# Seminar notes: one nanobody against a TonB-like protein

How does a small binding domain hold a surface that is greasy in one place, hydrogen-bonding in another and charged in a third? That was the problem at this site. Our target was a TonB-like protein from *Gallaecimonas pentaromativorans*. Its site combined a helix carrying A31, Q35, V38 and V39, strands including L54, V56 and E111–A117, and loops that brought in Q52, Y53, D120 and R121. A binder had to bury the oily side chains without stranding the polar groups beside them.

The binder was a nanobody, with three variable loops (CDR1, CDR2 and CDR3) on a stable framework. Every structure and every outcome here came from computation, and none was measured at the bench. Each variant was built on the baseline, the best design so far, and replaced it only if predicted to do better. Residues are numbered sequentially along each chain shown, not by an antibody scheme.

Target sequence: MKRILLPALLALAGCSEQPEPQACQGLAACAAQMQQRVVSHADWVCHPELAQYLVVVTVRLDRQGQALGLGVSHSSGNSMVDNQSLEAVQQSLPLYEVSSLSDADFAEASEINFTFAGLDR
Starting binder sequence: QVQLQESGGGLVQPGGSLRLSCSASGSGLDNSHFGWYRQALGKQRELVANIGPDGYINYIDSVKGRFTISRDNAKNMVYLQMNSLKPEDTAVYFCNALDIKGRFSIGAEIYWGQGTQVTVSS

Folding the sequences together gives this model.
């Protein structure tokens, strides 16, 4: 029950708490967990004066969740925002959640687009 | 699935104007973020402007006040009005679409057009 409430607080996740690591099952659950961990490192997402920005960071992963490639694939136009988003992904490595996925699910998750958007975006 | 096709590029003298168009087709376009990027010879592709489904717009500093991005959802068109063009605006211009559902996406959801050349020379 409490862990479900923590995902329900995900709308605030980039503003406060990092979720504790835990096993996940299936692509959807693992993707949600990775997103929550990654966004929690991006402080700018919680600042109302930056709510207009959107960044996509793309990461290619090996089976252990280490980055084979990492970059900003959709720029906000603000280098501080872009760099903080890139660093948020870097701080979340390894993305160990992918190691629990089936081969088919890992093929889909081997390249992930992490979207960083302001709270009302 | 989103498909994008740019048009409106060409040769123009400094101080001139061009209007680029991007025709979008596919599903989910009303929720898509669109953008214009450019790539000058020998340089990396850089953002020019973004426009979101809720009307938010960003420009890079070098084009603010000269370029205007807009979208017409009824026609699935995205536009870039470029005024007061300078030689440094010379590049291939690409339209892109980003299909975002909330703050999370996984997999490849970024679509690009083929590009249209803009050349500003005296």
């Amino acid at each position: 029950m409490k862990r479900i409430l923590l995902p329900a607080l995900l709308a605030l996740a980039g503003c406060s708490e990092q979720p504790e690591p835990q096993a996940c099952q299936g692509l959807a659950a693992c993707a949600a967990q990775m997103q929550q961990r990654v966004v929690s490192h991006a402080d700018w997402v919680c600042h109302p004066e930056l709510a207009q920005y959107l960044v996509v960071v793309t990461v290619r992963l090996d089976r252990q969740g280490q980055a084979l490639g990492l970059g900003v694939s959709h720029s906000s136009g603000n280098s501080m925002v872009d760099n903080q988003s890139l660093e948020a992904v870097q701080q979340s490595l390894p993305l160990y959640e992918v190691s629990s996925l089936s081969d088919a699910d890992f093929a889909e998750a081997s390249e992930i687009n992490f979207t960083f958007a302001g709270l009302d975006r | 699935q989103v498909q994008l096709q740019e048009s409106g590029g060409g040769l123009v003298q400094p101080g001139g104007s061009l209007r680029l168009s991007c025709s979008a087709s596919g599903s989910g376009l009303d929720n898509s973020h669109f953008g214009w990027y450019r790539q000058a010879l020998g340089k990396q592709r850089e953002l020019v402007a973004n426009i979101g489904p809720d009307g938010y717009i960003n420009y890079i500093d070098s084009v603010k006040g000269r370029f205007t991005i807009s979208r017409d959802n009824a026609k699935n068109m995205v536009y870039l009005q470029m005024n007061s063009l300078k030689p440094e605006d010379t590049a291939v211009y690409f339209c892109n679409a980003l299909d975002i559902k909330g703050r999370f996406s996984i997999g490849a959801e970024i679509y690009w057009g083929q590009g249209t050349q803009v050349t500003v020379s005296s």

1. We began in CDR1. S32Y and H33F on the binder: predicted binding down vs. the baseline. Both mutations brought in aromatic rings, one replacing a small polar serine and the other a histidine. Neither the baseline nor the variant had a placement on the target that could be trusted, so no contacts explain the drop. The starting binder remained the baseline.

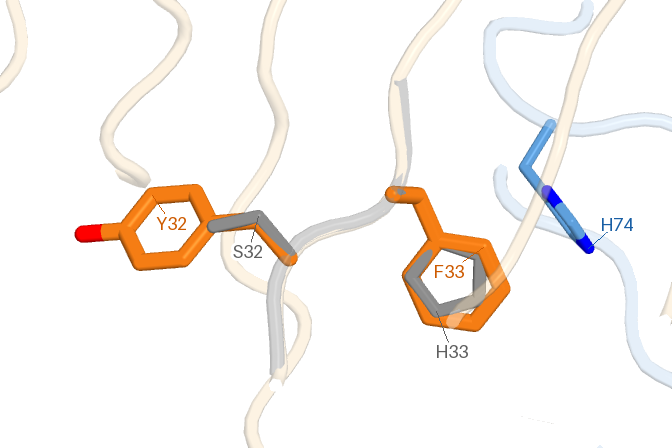
The binder mutations S32Y and H33F near target residue H74, with old side chains in gray, new ones in orange and the target in blue. Only one of the repeated predictions is pictured each time, with dashes for its possible hydrogen bonds; the text counts only contacts that most of the models share.

2. Next came one mutation in CDR2 and one in CDR3. Scoring N50R and G107D suggested poorer predicted binding to the target than the baseline's. The first put a long positive side chain where a neutral asparagine had been; the second gave a bare glycine a negative charge. Again neither pose was reliable, so we could not say which charge mattered, or how. The baseline stayed put.

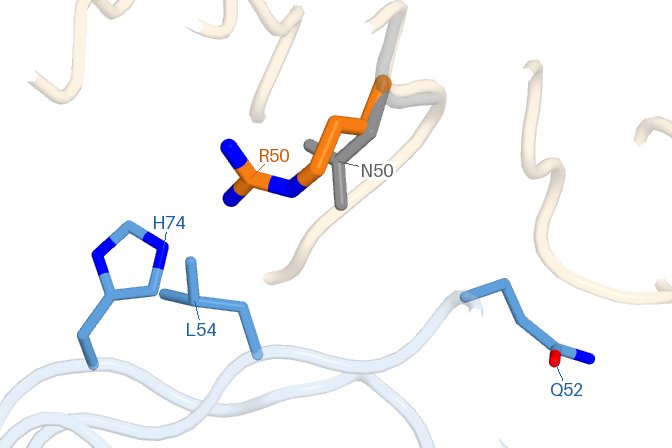
The binder mutation N50R, with target residues Q52, L54 and H74.

3. We then changed two neighbors in CDR3. The I106Y, G107P variant probably bound less strongly than the baseline, as predicted. Tyrosine is larger than isoleucine and carries a polar hydroxyl, while proline restricts the backbone and lacks the NH that glycine offers. Either change could matter in a binding loop, but without a dependable pose the cause stayed open. The baseline was unchanged.

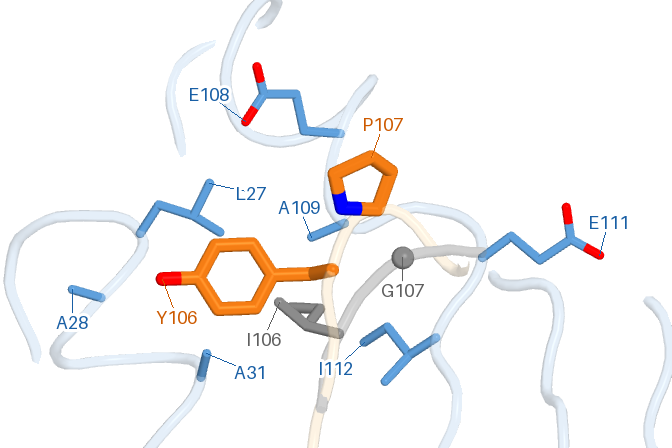
The binder mutations I106Y and G107P, with target residues including A31, E111 and I112.

4. Three mutations came together here, two in CDR2 and one in CDR3. D54R, I57T and S105M on the binder: predicted binding down vs. the baseline. D54R reversed a charge, I57T made an oily position more polar, and S105M did the opposite. With no trustworthy interface before or after, the result counted against the trio and not against any one member. We kept the earlier design.

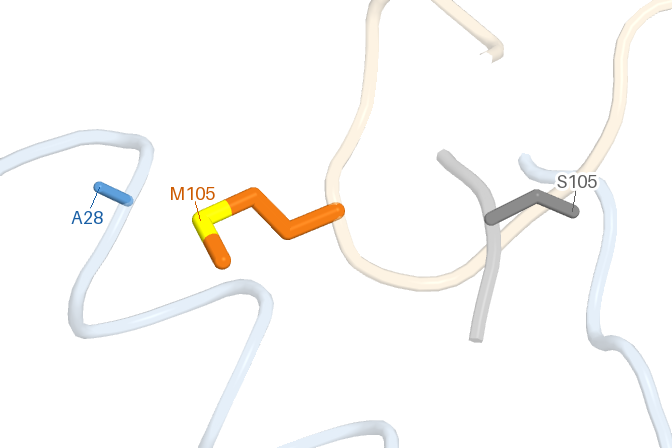
The binder mutation S105M near target residue A28.

5. Now two oily CDR3 residues became polar. Scoring L98Q and I110Q suggested poorer predicted binding to the target than the baseline's. Glutamine is a poor substitute for leucine or isoleucine where a side chain must be buried, and that may have counted here. The poses were too uncertain to show whether either position was buried at all. The baseline carried over.

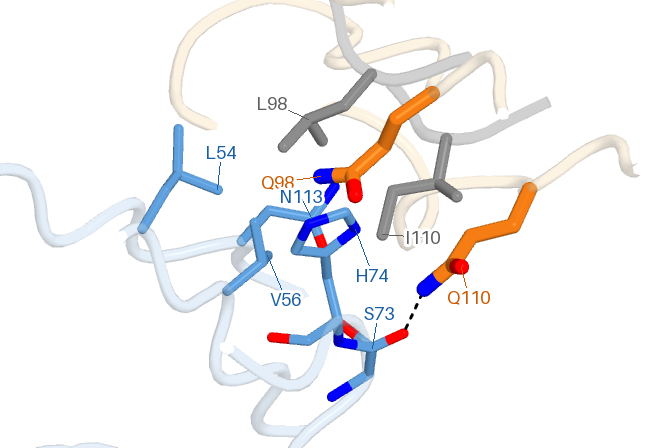
The binder mutations L98Q and I110Q, with target residues including L54, V56 and H74.

6. One CDR2 side chain was trimmed and two in CDR3 were enlarged. The N58A, I106F, G107Y variant probably bound less strongly than the baseline, by prediction. N58A removed a polar amide, and the other two placed aromatic rings side by side in the loop. No reliable contacts were available to separate these effects, and the starting binder was still the baseline.

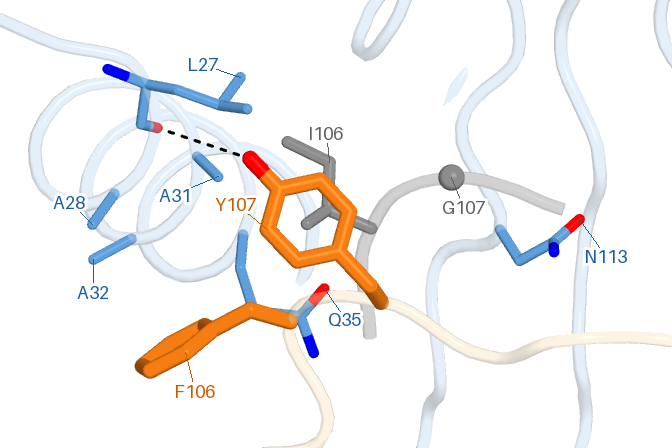
The binder mutations I106F and G107Y, with target residues including A31, Q35 and N113.

7. Here H33F returned, this time with a CDR3 partner. H33F and F104V on the binder: predicted binding far up vs. the baseline. For the first time the pose was confident. F33 sat against the target's Q52, Y53, L54 and A117, and V104 lay against V38, V39 and F116. Both new side chains were oily and met largely oily surroundings, which probably helped. H33F had not helped alongside S32Y, but F104V was never tried alone, so the pair shares the credit. This variant became the new baseline.

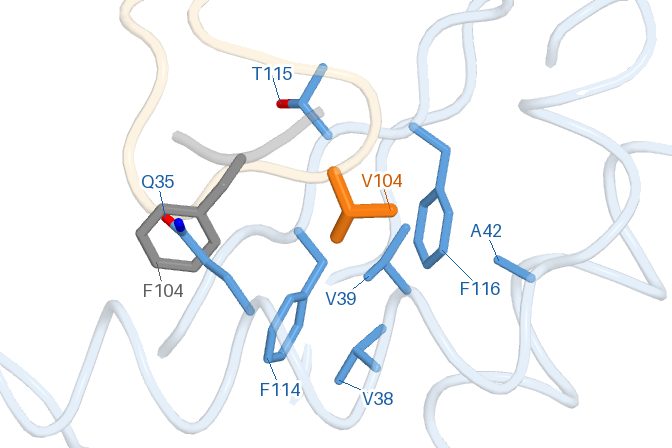
The binder mutation F104V, with target residues V38, V39 and F116 among those drawn.

8. Attention moved to CDR2. Scoring D54E and Y56R suggested much poorer predicted binding to the target than the baseline's. In the baseline, D54 had a salt bridge with the target's R121 and a hydrogen bond to the backbone of D120; E54 kept no steady contact, despite having the same charge. R56 gained a salt bridge with D120 but no longer packed on it as Y56 had. Contacts from N31, I100 and R103 also disappeared. The new salt bridge probably did not repay those losses. The baseline from variant 7 stood.

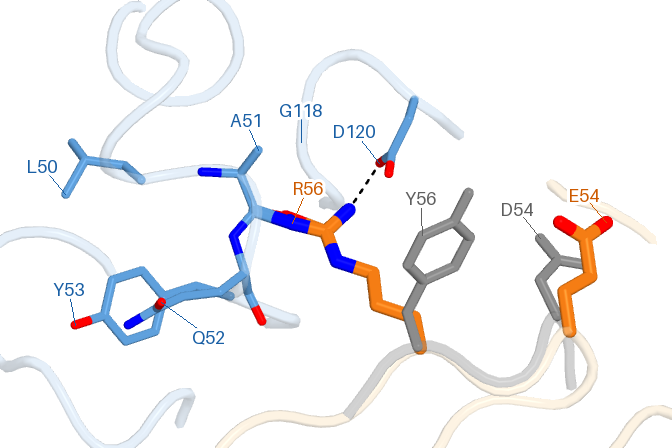
The binder mutations Y56R and D54E, with target residues including A51, Q52 and D120.

9. Two large aromatics went into CDR3. The R103W, S105Y variant probably bound far less strongly than the baseline, as predicted. Before the change, R103 packed on the target's V45, C46 and L119 and hydrogen-bonded to nearby backbone, and S105 paired backbone to backbone with T115. Afterwards no confident placement survived. The likeliest reason is that the bulky rings did not fit, though the two mutations could not be told apart. The baseline did not move.

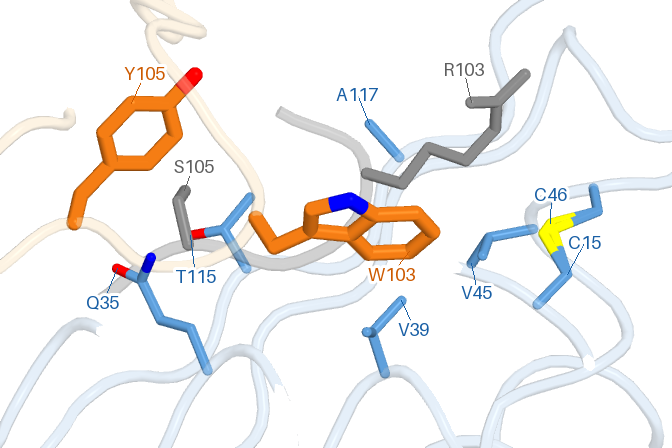
The binder mutations R103W and S105Y, with target residues including V45, T115 and A117.

10. This variant combined two CDR1 mutations with one in CDR3. G28R, F33Y and I106M on the binder: predicted binding far down vs. the baseline. G28 had made no steady contact. F33 packed around the target's L54, and I106 sat against A31, M34, Q35, I112 and F114, so two well-used positions changed at once. The confident pose was lost. Tyrosine's extra hydroxyl may have suited that oily patch poorly, but the variant did not isolate it. The baseline was retained.

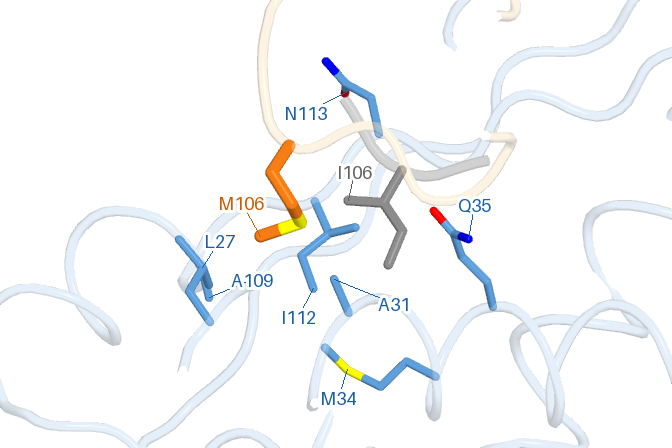
The binder mutation I106M, with target residues including A31, Q35 and I112.

11. One CDR1 and two CDR3 mutations followed. Scoring N31Y, R103Y and S105M suggested much poorer predicted binding to the target than the baseline's. N31 had hydrogen-bonded to the target's R121, and R103 had anchored the stretch around V45 and L119. No trusted pose remained to show what replaced them. A second aromatic at position 103 had now failed in company, which fits a problem with ring bulk there but does not prove it. The baseline held.

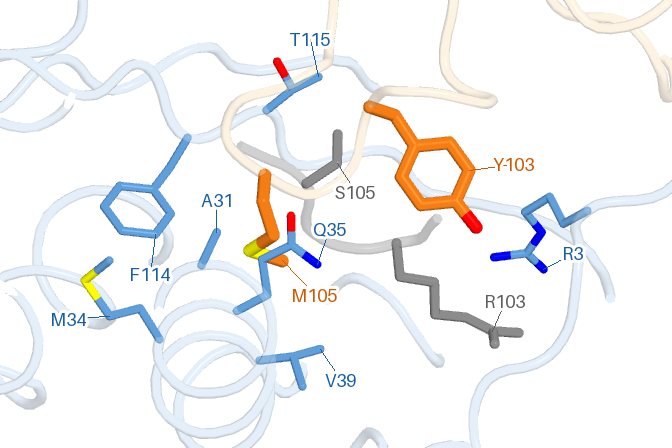
The binder mutations R103Y and S105M, with target residues including Q35, V39 and T115.

12. S105M came back, now beside a change at G107. The S105M, G107N variant probably bound more strongly than the baseline, by prediction. Both positions kept their backbone pairing, 105 with the target's T115 and 107 with N113. On top of that, M105 packed on T115, and the N107 side chain hydrogen-bonded to the backbone of N113. These additions plausibly explain the gain, shared between the two mutations. S105M was therefore not harmful in every setting. This design became the new baseline.

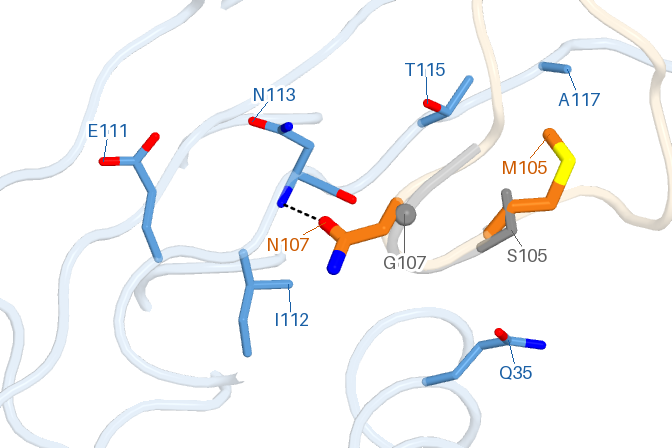
The binder mutations S105M and G107N, with target residues including N113 and T115.

13. One CDR2 residue became polar, and position 104 went back to its original phenylalanine. I57S and V104F on the binder: predicted binding far down vs. the baseline. I57 had made only slight contact with the target's Q52, whereas V104 packed on Q35, V38, V39 and F116. The pose was no longer confident. Phenylalanine was probably too large for the space valine had filled, though I57S came along with it. We stayed with the design from variant 12.

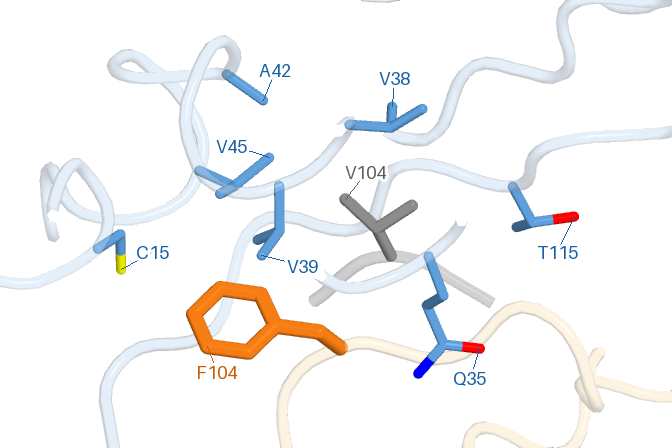
The binder mutation V104F, with target residues including Q35, V38 and V39.

14. Two side chains were cut back to alanine, one in CDR2 and one in CDR3. Scoring Y56A and L98A suggested poorer predicted binding to the target than the baseline's. A56 still touched the target's A51 and Q52 but lost both the packing and the hydrogen bond to D120. A98 gave up L98's packing on T115, and M105 lost its hold there too, while A108 picked up some contact. Less side chain probably meant less contact overall. The baseline remained.

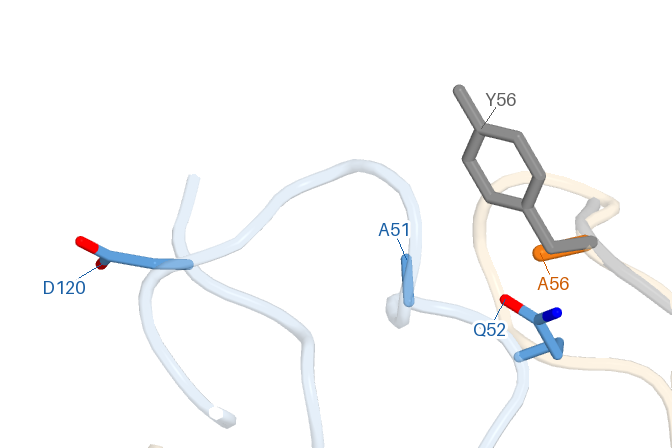
The binder mutation Y56A, with target residues A51, Q52 and D120.

15. Two CDR3 isoleucines became leucines, a change of shape with hardly any change in oiliness. The I106L, I110L variant probably bound less strongly than the baseline, as predicted. L106 kept the target's A31, I112 and F114 but no longer packed on Q35. Nearby, L98 lost T115 and I100 lost A117. The branching of isoleucine may simply have fitted better, though the contacts do not settle which mutation mattered. The baseline was kept.

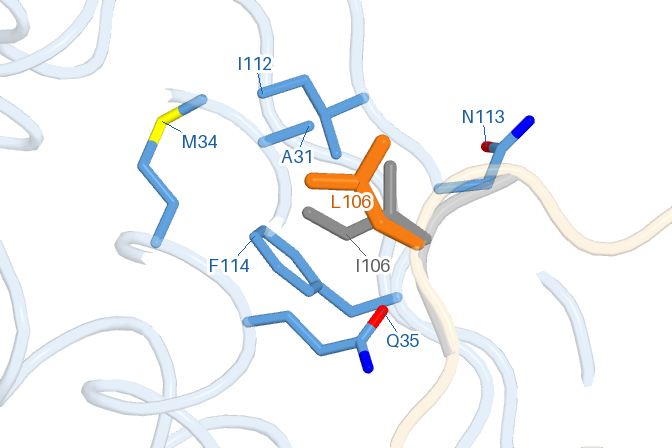
The binder mutation I106L, with target residues including A31, Q35 and F114.

16. One CDR2 mutation joined two in CDR3. D54R, I100V and R103A on the binder: predicted binding up vs. the baseline. D54's salt bridge with the target's R121 was gone, but R54 packed on D120 and its backbone hydrogen-bonded there. A103 kept the backbone pairing with A117 and packed on V45 and R121, without the hydrogen bonds of the R103 side chain. V100 moved from A117 and L119 to R121. A positive side chain beside acidic D120, and one fewer beside R121, probably eased the charges. No single mutation earned the credit, and the trio became the new baseline.

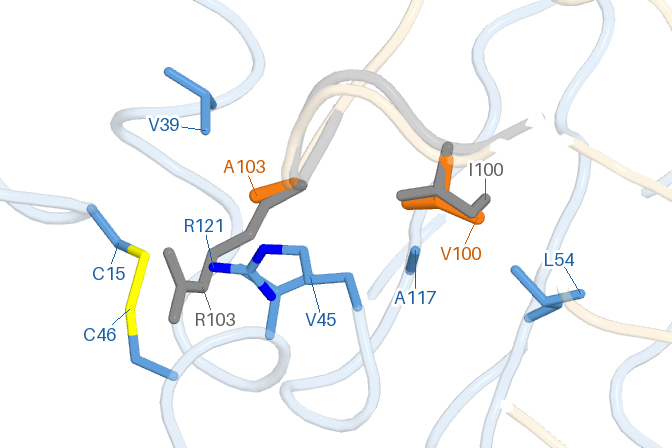
The binder mutations R103A and I100V, with target residues including V45, A117 and R121.

17. This variant paired a CDR2 mutation with one in CDR3. Scoring N58F and L98S suggested much poorer predicted binding to the target than the baseline's. F58 still packed on the target's Q52 and Y53 but lost N58's hydrogen bond to the backbone of S76. S98 lost the packing on T115, and the backbones of G52 and Y56 let go of D120. New contacts from Y37, I106 and A108 evidently did not compensate. A lost polar contact and a lost oily one probably both hurt. The baseline from variant 16 stood.

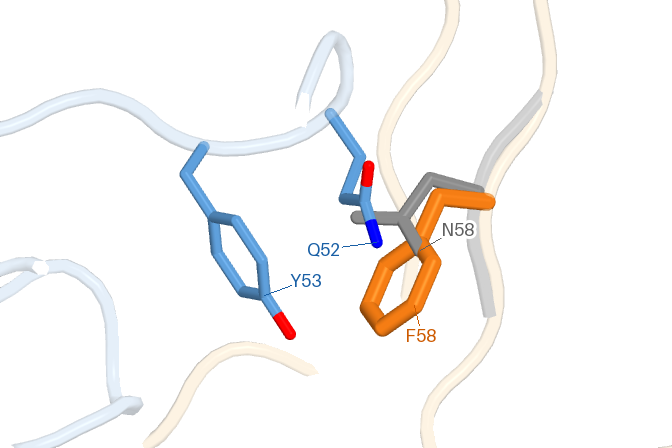
The binder mutation N58F, with target residues Q52 and Y53.

The best design overall was therefore variant 16, predicted to bind far better than the starting binder and with a confident modelled interface. It carried H33F, D54R, I100V, R103A, F104V, S105M and G107N.

Final binder sequence: QVQLQESGGGLVQPGGSLRLSCSASGSGLDNSFFGWYRQALGKQRELVANIGPRGYINYIDSVKGRFTISRDNAKNMVYLQMNSLKPEDTAVYFCNALDVKGAVMINAEIYWGQGTQVTVSS

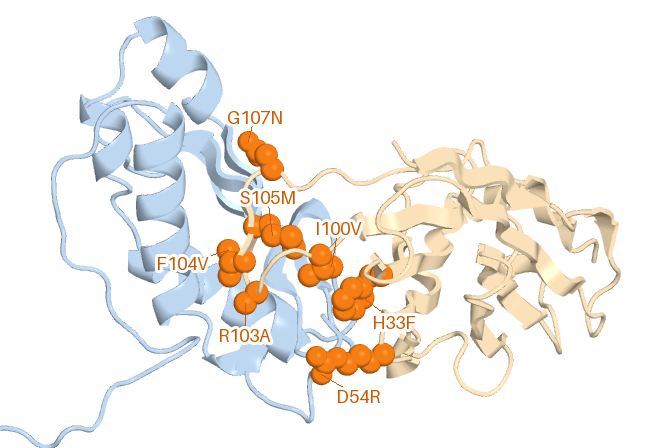
The whole final complex, with the target in pale blue, the binder in pale orange and the side chains that differ from the start as orange spheres.

So what did this target want from a binder? The predictions favored a CDR3 that ran along the target's strand, with backbone pairing from 103, 105 and 107 to A117, T115 and N113. Between those contacts, they favored compact, branched oily side chains: valine at 104 and isoleucine at 106, facing the helix and F114. Every replacement tried at 106 scored worse, though always in company. Position 103 did well with small alanine and badly with tryptophan or tyrosine. Methionine at 105 and asparagine at 107 added side-chain contacts to the pairing, and leucine at 98 outdid its polar or smaller replacements, again only in combinations.

In the other loops, the predictions favored phenylalanine at 33, tyrosine at 56 against A51, Q52 and D120, and asparagine at 58 to reach the backbone of S76. Arginine at 54 suited the neighborhood of D120 in the final design, but it had failed in an earlier combination, so that lesson is tentative. The things to avoid were bulky rings at 103 and 104, lost oily contact at 98, and a new salt bridge bought by giving up several existing contacts. Whether any of these designs truly binds remains a question for experiment.